User: The target is the anti-sigma factor antagonist from Leptospira.

Target sequence: MSTILHTDEDVVLDFTEISMSLDSATIGELMKFHSALESRNLQLQIRGVNKLIRTVFRLNKLDTILHLID

Starting nanobody, numbered sequentially along the chain: QVQLVESGGGLVQTGGSLRLSCAASGRLSSFHAVGWFRQAPGKEREFVSSINRSGSSTFYANSVKGRFTISRDNAKNTVYLQMNSLKAEDTAVYYCAAARLTGVGPLYEDFVSYWGQGTQVTVSS

Predicted starting complex, target first:
Amino acid sequence: MSTILHTDEDVVLDFTEISMSLDSATIGELMKFHSALESRNLQLQIRGVNKLIRTVFRLNKLDTILHLID
Amino acid sequence: QVQLVESGGGLVQTGGSLRLSCAASGRLSSFHAVGWFRQAPGKEREFVSSINRSGSSTFYANSVKGRFTISRDNAKNTVYLQMNSLKAEDTAVYYCAAARLTGVGPLYEDFVSYWGQGTQVTVSS
């Protein structure tokens, strides 16, 4: 199922407009993208995460899996 | 569930203009990128344009840059594509697309959460 993402490079998501919360559908999409990239030795990277969203990541155990780059 | 409905397609002569609209039935503000793709007969679907949630970042395929303008109206929950100086090669079904997550560049097709059913644009001489 690596056809979900057609890239040879790490993928950088932009969270600068995500300021308040993450719903379960969004978290599900993050894990789907992570798994697809990991299977190809590529990394899902996330920029622009504010302090509140970092806490949401920590509470969902995502901070140990996803690469926050700022 | 979000439904996307395109409108504004039709038949137009070369050099003409059309304005496509994409109305969302749900909270379009939940999607951090929206945009347009198109598919001509016998070809793969290709990126046309995208805009982030605030409207601060817009992106265009090279083939349409300078001729097409994407915009959004958050109050009306609608995204627009103004298409000017149309050419025969712009003939395609145009699809509205919305993604919950976006990168720092153009909307990747792989990120698309919801697609519209499409609207036909036909450019004739």

Advisor: All structures and binding effects here are computed predictions, not experimental findings.

User: The first mutant combines Asp110Ser and Phe111Asp in the binder's CDR3. What happens?

Advisor: Asp110 lies against target Ile4 and Leu5 and hydrogen-bonds to His6, while Phe111 rests on target Leu5, Val11, Leu13 and Phe33. The mutant is predicted to bind far more weakly, with no reliable pose. Putting a charge on that hydrophobic patch is probably costly, though either swap could contribute.

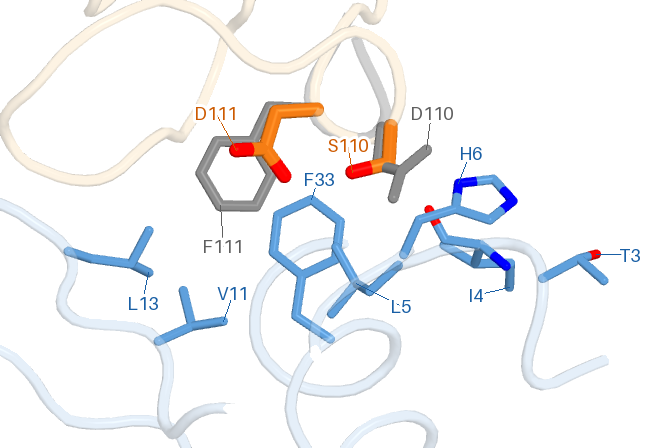
Asp110Ser and Phe111Asp overlaid on the starting pose, with old side chains gray, new ones orange and target residues, including His6 and Phe33, blue. Only one of the repeated predictions is pictured each time, with dashes for its possible hydrogen bonds; a bond that most other predictions lack is treated as absent in the text.

User: What about Asn52Tyr in CDR2?

Advisor: Asn52 only grazes target Glu17. The mutant scores level with the starting design, which remains the incumbent. Tyrosine leans on Glu17, and binder Arg100 picks up target Thr26, but the added contact apparently buys little.

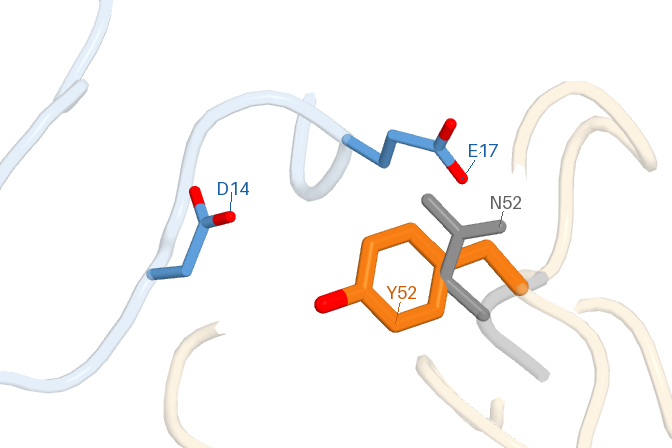
Asn52Tyr beside target Asp14 and Glu17.

User: And Arg100Lys with Phe111Asn, both in CDR3?

Advisor: Arg100 forms salt bridges with target Asp23 and Glu29 and touches Ala25; Phe111 covers the patch around target Leu13. The calculation strongly disfavors the pair and cannot place the binder with confidence. Lysine keeps the charge, so losing the aromatic ring is the likelier cause, but neither swap is tested alone.

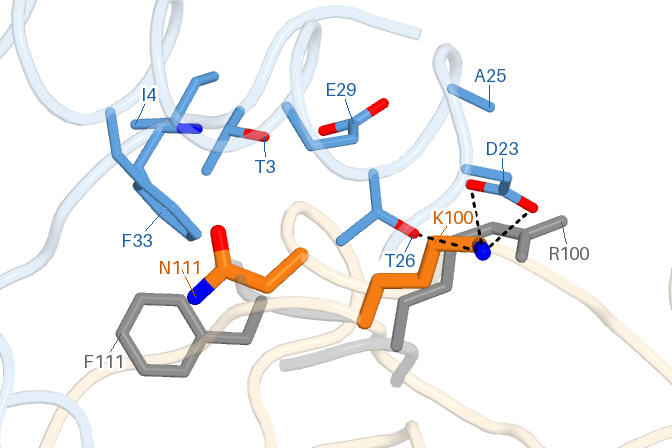
Arg100Lys and Phe111Asn with target Ile4, Asp23, Glu29 and Phe33.

User: How does Leu101Phe do in the same loop?

Advisor: Leu101 nestles among target Leu13, Phe15, Thr26, Glu29, Leu30 and Phe33. The swap is expected to reduce affinity, and no dependable pose emerges. Phenylalanine is also hydrophobic, so the trouble may be fitting a broad, rigid ring into this pocket.

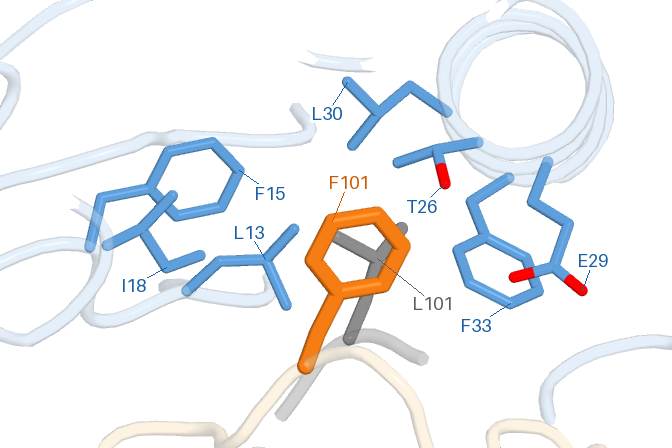
Leu101Phe among target Leu13, Phe15, Leu30 and Phe33.

User: What does His32Ala do in CDR1?

Advisor: His32 sits against target Glu17 and Ile18. This mutant is predicted to bind more tightly and becomes the incumbent. Alanine hardly reaches Glu17, and binder Arg53 loses its hydrogen bond to that residue's backbone, so the contacts do not explain the gain. Relief of crowding is one possibility.

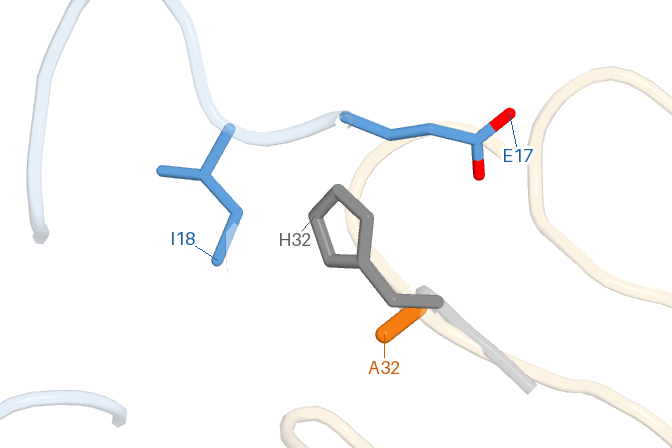
His32Ala near target Glu17 and Ile18.

User: With Ala32 in place, what about Arg53His and Ser54Arg in CDR2?

Advisor: Both original residues hydrogen-bond to target Glu17 through their backbones, and Ser54 adds a side-chain bond. The mutant scores below the incumbent. The backbone bonds survive and both new side chains touch Glu17, but the serine's hydroxyl bond is gone. That may matter, though the swaps cannot be separated.

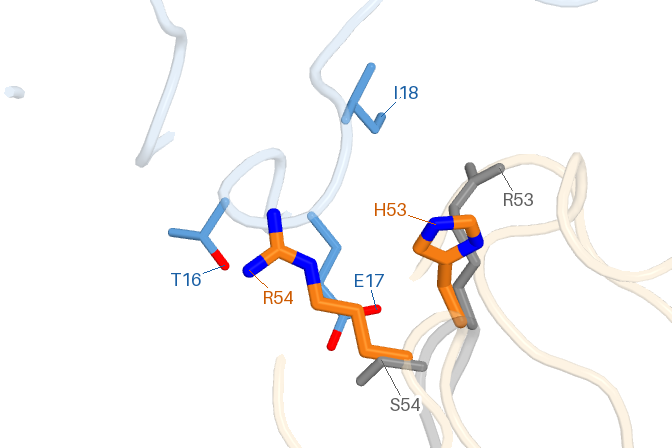
Arg53His and Ser54Arg near target Thr16, Glu17 and Ile18.

User: And Arg53Gln with Ser54Lys?

Advisor: These replace the same partners of target Glu17. Predicted affinity is essentially unchanged, so the incumbent stays. Gln53 turns to target Ile18 and bonds to the backbone of Ser19, while Lys54 keeps its backbone bond to Glu17. Binder Ser57 gains a hydrogen bond to Glu17, perhaps standing in for the lost hydroxyl.

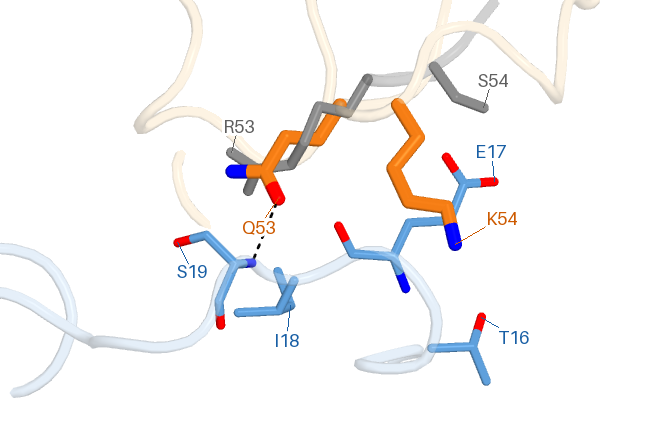
Arg53Gln and Ser54Lys with target Glu17, Ile18 and Ser19.

User: What about Arg53Phe alone?

Advisor: Arg53 holds target Glu17 through a backbone hydrogen bond. The swap is heavily disfavored by the calculation. The ring lies against Glu17, but binder positions 53 and 54 both lose their backbone bonds to it, and Arg100 leaves target Ala25. A bulky nonpolar group seems to unsettle how the loop cradles the glutamate.

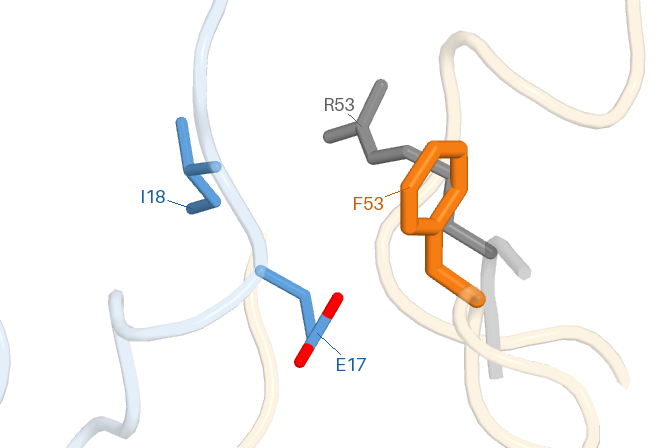
Arg53Phe beside target Glu17 and Ile18.

User: How about Ser54Tyr together with Leu101Ile?

Advisor: Ser54 hydrogen-bonds to target Glu17, and Leu101 fills the pocket by target Phe15 and Leu30. The mutant scores far below the incumbent, and its pose is uncertain. Tyrosine could crowd the glutamate, and isoleucine branches closer to the backbone than leucine, so either could be responsible.

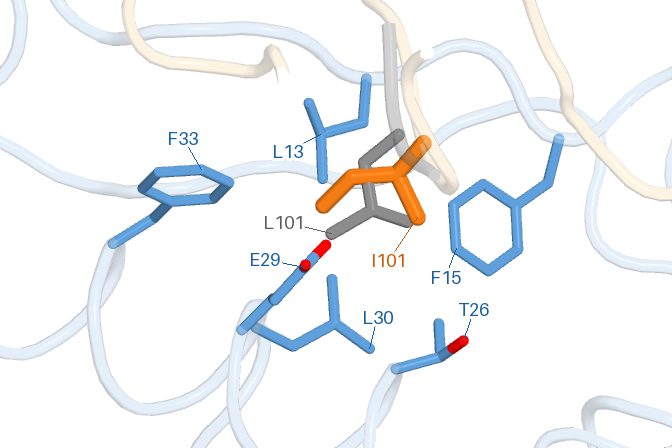
Leu101Ile among target Leu13, Phe15, Leu30 and Phe33.

User: And Leu101Lys with Thr102Val?

Advisor: Leu101 occupies that pocket, and its CDR3 neighbor Thr102 pairs backbone to backbone with target Asp14. A large drop in affinity is expected, with no convincing pose. Valine can still offer the same backbone bond, so suspicion falls mainly on placing a charged lysine among hydrophobic side chains.

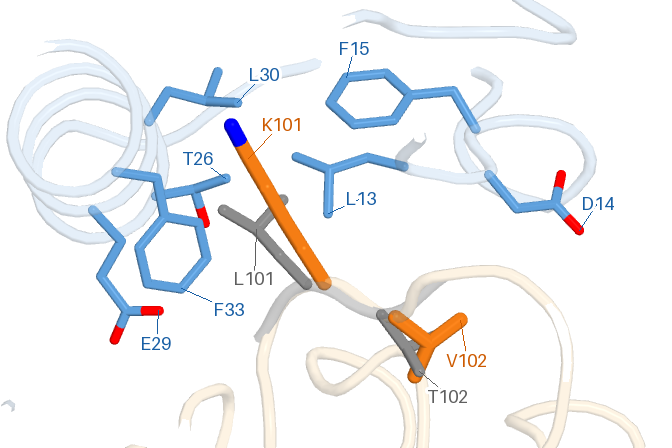
Leu101Lys and Thr102Val overlaid on the incumbent's pose near target Asp14, Phe15 and Leu30.

User: What happens with Asn52Gln plus Leu101Phe?

Advisor: In the incumbent, Asn52 touches and hydrogen-bonds to target Glu17, while Leu101 sits by target Phe15 and Leu30. The pair is predicted to bind much more weakly and lacks a trustworthy pose. Phe101 is already disfavored alone; the longer glutamine may also disturb the bond to Glu17.

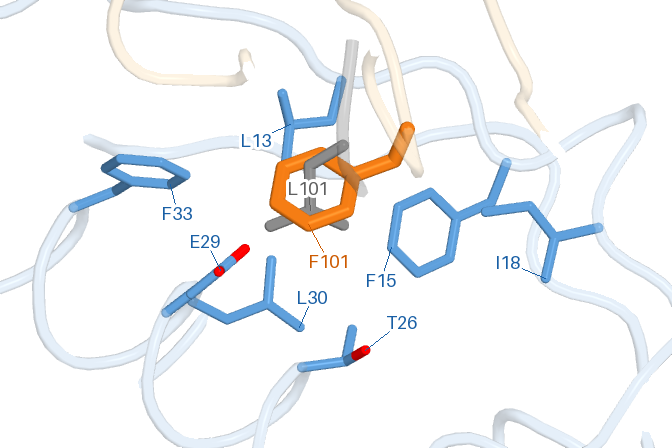
Leu101Phe surrounded by target Leu13, Phe15, Ile18 and Leu30.

User: What about Thr102Phe and Pro106Arg in CDR3?

Advisor: Thr102 makes the backbone bond with target Asp14, and Pro106 has no lasting target contact. The calculation strongly favors this mutant, making it the incumbent. Phe102 keeps the bond and also lies against Asp14, while Arg106 makes no stable contact.

Binder Val104 now pairs its backbone with target Val12, and Arg53 regains its bond to the Glu17 backbone, although Leu101 and Phe111 shed some contacts. CDR3 may be lining up better along the target's strand, helped by the ring, the removal of proline, or both.

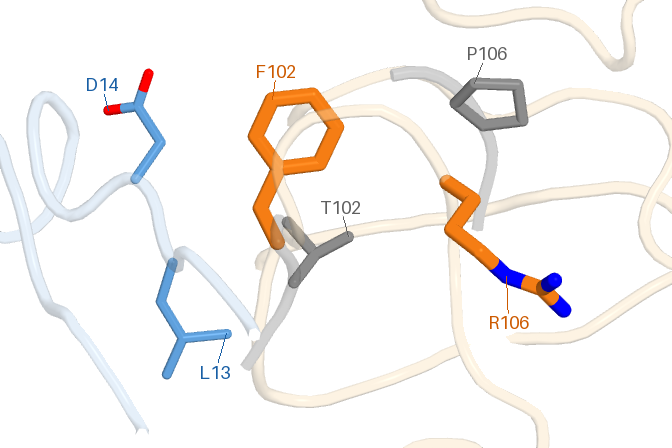
Thr102Phe and Pro106Arg with target Leu13 and Asp14.

User: On that background, how does Leu101Ile fare alone?

Advisor: Leu101 now contacts target Leu13, Phe15, Leu30 and Phe33. The mutant scores below the incumbent. Isoleucine keeps Leu13 and Phe15 but misses the helix residues Leu30 and Phe33, and binder Arg100 loses its packing against target Glu29. Since the isomers are equally large, shape is the likely issue.

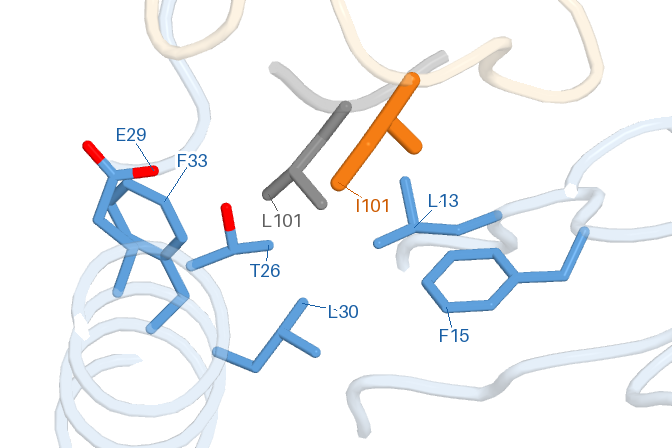
Leu101Ile between target Leu13 and Phe15 and the helix bearing Leu30 and Phe33.

User: And Leu101Asp?

Advisor: This replaces the same leucine between the target's strand and helix. It is expected to reduce affinity sharply, and the binder finds no well-defined pose. Burying a carboxylate is probably expensive, especially near target Glu29.

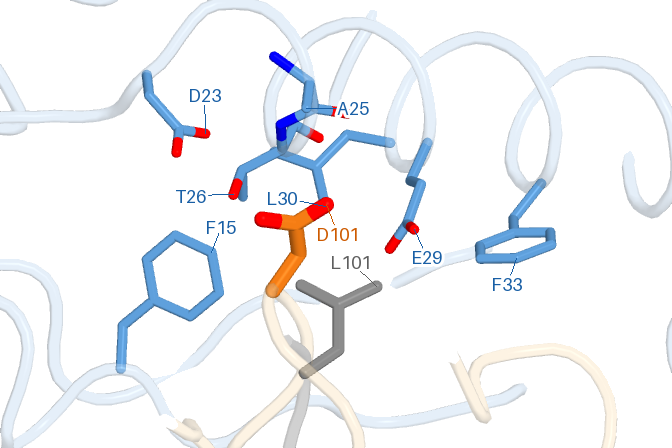
Leu101Asp overlaid on the incumbent's pose near target Phe15, Glu29 and Leu30.

User: What do Phe102Asn and Tyr108Asn do in CDR3?

Advisor: Phe102 lies against target Asp14 and bonds to its backbone; Tyr108 rests on target Leu5 and Val11. The mutant is predicted to bind far more weakly. Asn102 keeps only the backbone bond, and Asn108 drifts out of contact. Binder Val104 loses its backbone bond with target Val12, and Arg100 its salt bridge with Glu29. Trading both rings for small polar groups probably loosens the loop.

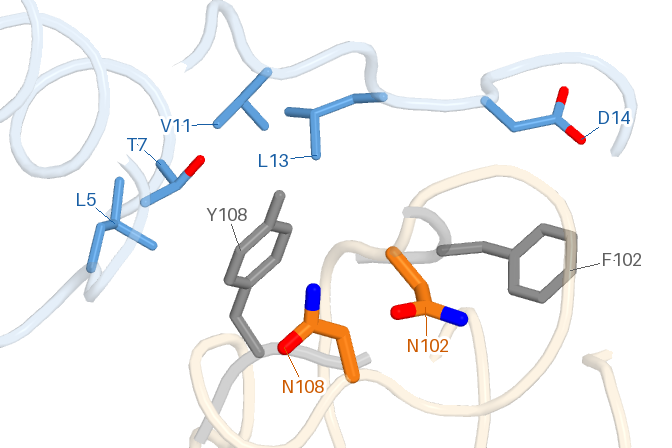
Phe102Asn and Tyr108Asn with target Leu5, Val11 and Asp14.

User: How about Leu101Val with Ser113Tyr, also in CDR3?

Advisor: Leu101 spans the pocket from target Leu13 to Phe33, while Ser113 just brushes target Glu29. This pair scores far below the incumbent. Valine reaches only Leu13 and Phe15. Tyr113 hydrogen-bonds to target Asp23 and Thr26, but the binder shifts and its Arg100 loses the Glu29 salt bridge. The new bonds apparently cannot offset an underfilled pocket and altered pose.

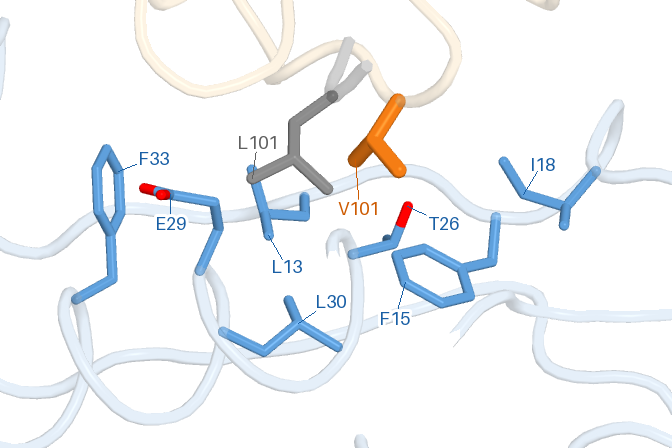
Leu101Val among target Leu13, Phe15, Leu30 and Phe33.

User: What about Phe102Leu and Gly103Val?

Advisor: Phe102 covers target Asp14 and pairs with its backbone, while the adjacent Gly103 scarcely meets target Val12 and Leu13. The calculation favors this mutant, which takes over as incumbent. Leu102 preserves both interactions with Asp14, and Val103 settles onto target Val11 and Leu13. Binder Tyr108 gains a hydrogen bond to target Thr7, though Leu101 loses Phe33. Valine plausibly fills hydrophobic space that glycine leaves empty, but the two swaps share the credit.

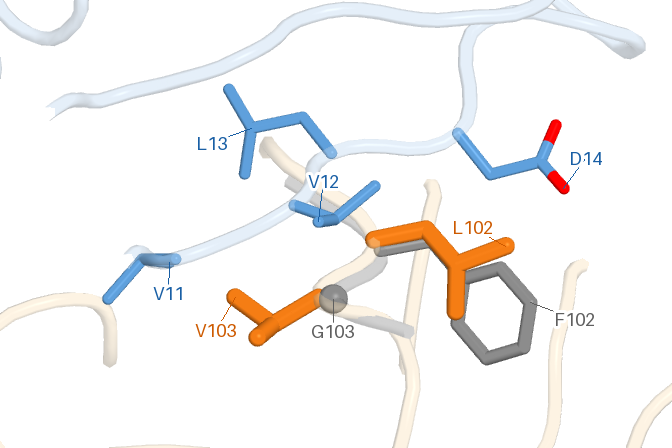
Phe102Leu and Gly103Val along target Val11, Val12, Leu13 and Asp14.

User: And Arg53Trp with Leu101Gln?

Advisor: Arg53 hydrogen-bonds with target Glu17, and Leu101 now touches target Leu13, Phe15, Thr26 and Leu30. Much weaker binding is predicted, with the pose unresolved. Either swap could be responsible: tryptophan brings a ring where phenylalanine is disfavored, and glutamine puts a polar amide in the hydrophobic pocket.

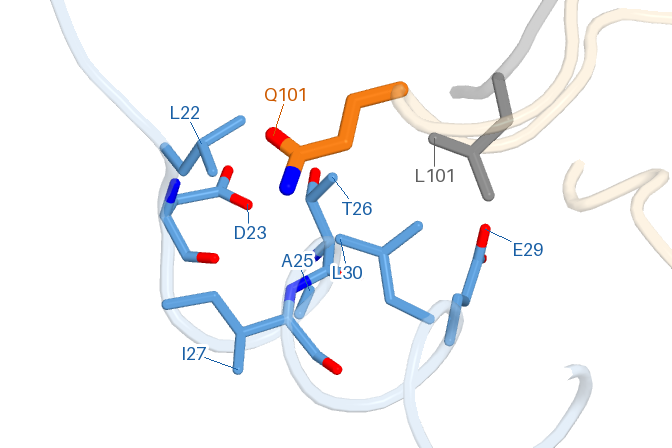
Leu101Gln overlaid on the incumbent's pose near target Thr26, Glu29 and Leu30.

User: What happens with Arg100Lys and Leu101Ser?

Advisor: Arg100 rests on target Ala25 and forms a salt bridge with Glu29, next to Leu101 in its pocket. The swaps are expected to reduce affinity greatly, and no credible pose appears. Serine probably leaves the pocket largely empty; lysine's share of the loss is unknown.

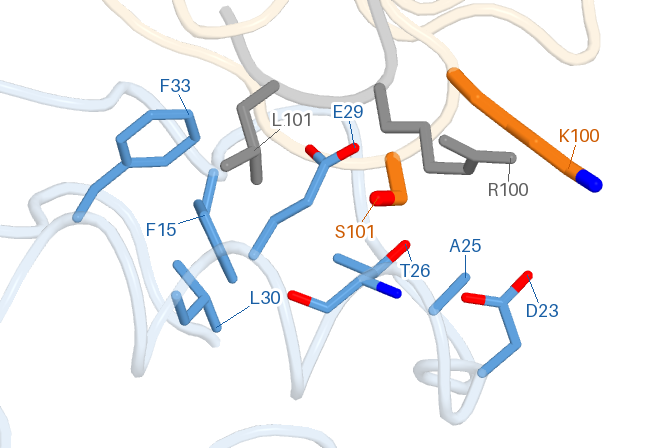
Arg100Lys and Leu101Ser overlaid on the incumbent's pose near target Phe15, Ala25, Glu29 and Leu30.

User: Which design comes out best overall?

Advisor: The one carrying His32Ala, Thr102Leu, Gly103Val and Pro106Arg. It is predicted to bind far more tightly than the starting nanobody, and its interface is modelled with confidence.

Its sequence is: QVQLVESGGGLVQTGGSLRLSCAASGRLSSFAAVGWFRQAPGKEREFVSSINRSGSSTFYANSVKGRFTISRDNAKNTVYLQMNSLKAEDTAVYYCAAARLLVVGRLYEDFVSYWGQGTQVTVSS

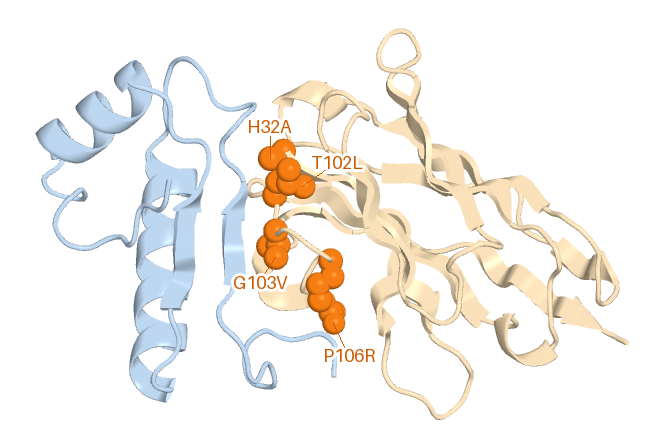
The final complex, with the target pale blue, the binder pale orange and side chains that differ from the start as orange spheres.

User: What does this target want from a binder?

Advisor: The predictions favor a CDR3 that runs along the target's strand and covers the adjoining hydrophobic surface. Binder position 101 wants leucine, reaching target Leu13, Phe15 and Leu30. Phenylalanine, isoleucine and aspartate are each disfavored there alone, as is every combination that replaces it.

Binder positions 102 and 104 supply backbone bonds to target Asp14 and Val12, and the favored designs have leucine or phenylalanine at 102, with valine at 103 in the best. Ala32 is favored over histidine, while Arg106 is carried along without proven merit of its own. Binder Tyr108, Asp110 and Phe111 cover the target's N-terminal stretch and the patch around Val11 and Phe33, and Arg100 pairs with target Glu29. All are worth keeping, although they are only changed in combinations.

In CDR2, the calculation favors preserving hydrogen bonds to target Glu17, as Asn52, Arg53 and Ser54 do, with some room for alternatives. The things to avoid are a bulky aromatic at binder position 53, small polar replacements for the CDR3 rings, and any charge or change of shape at 101.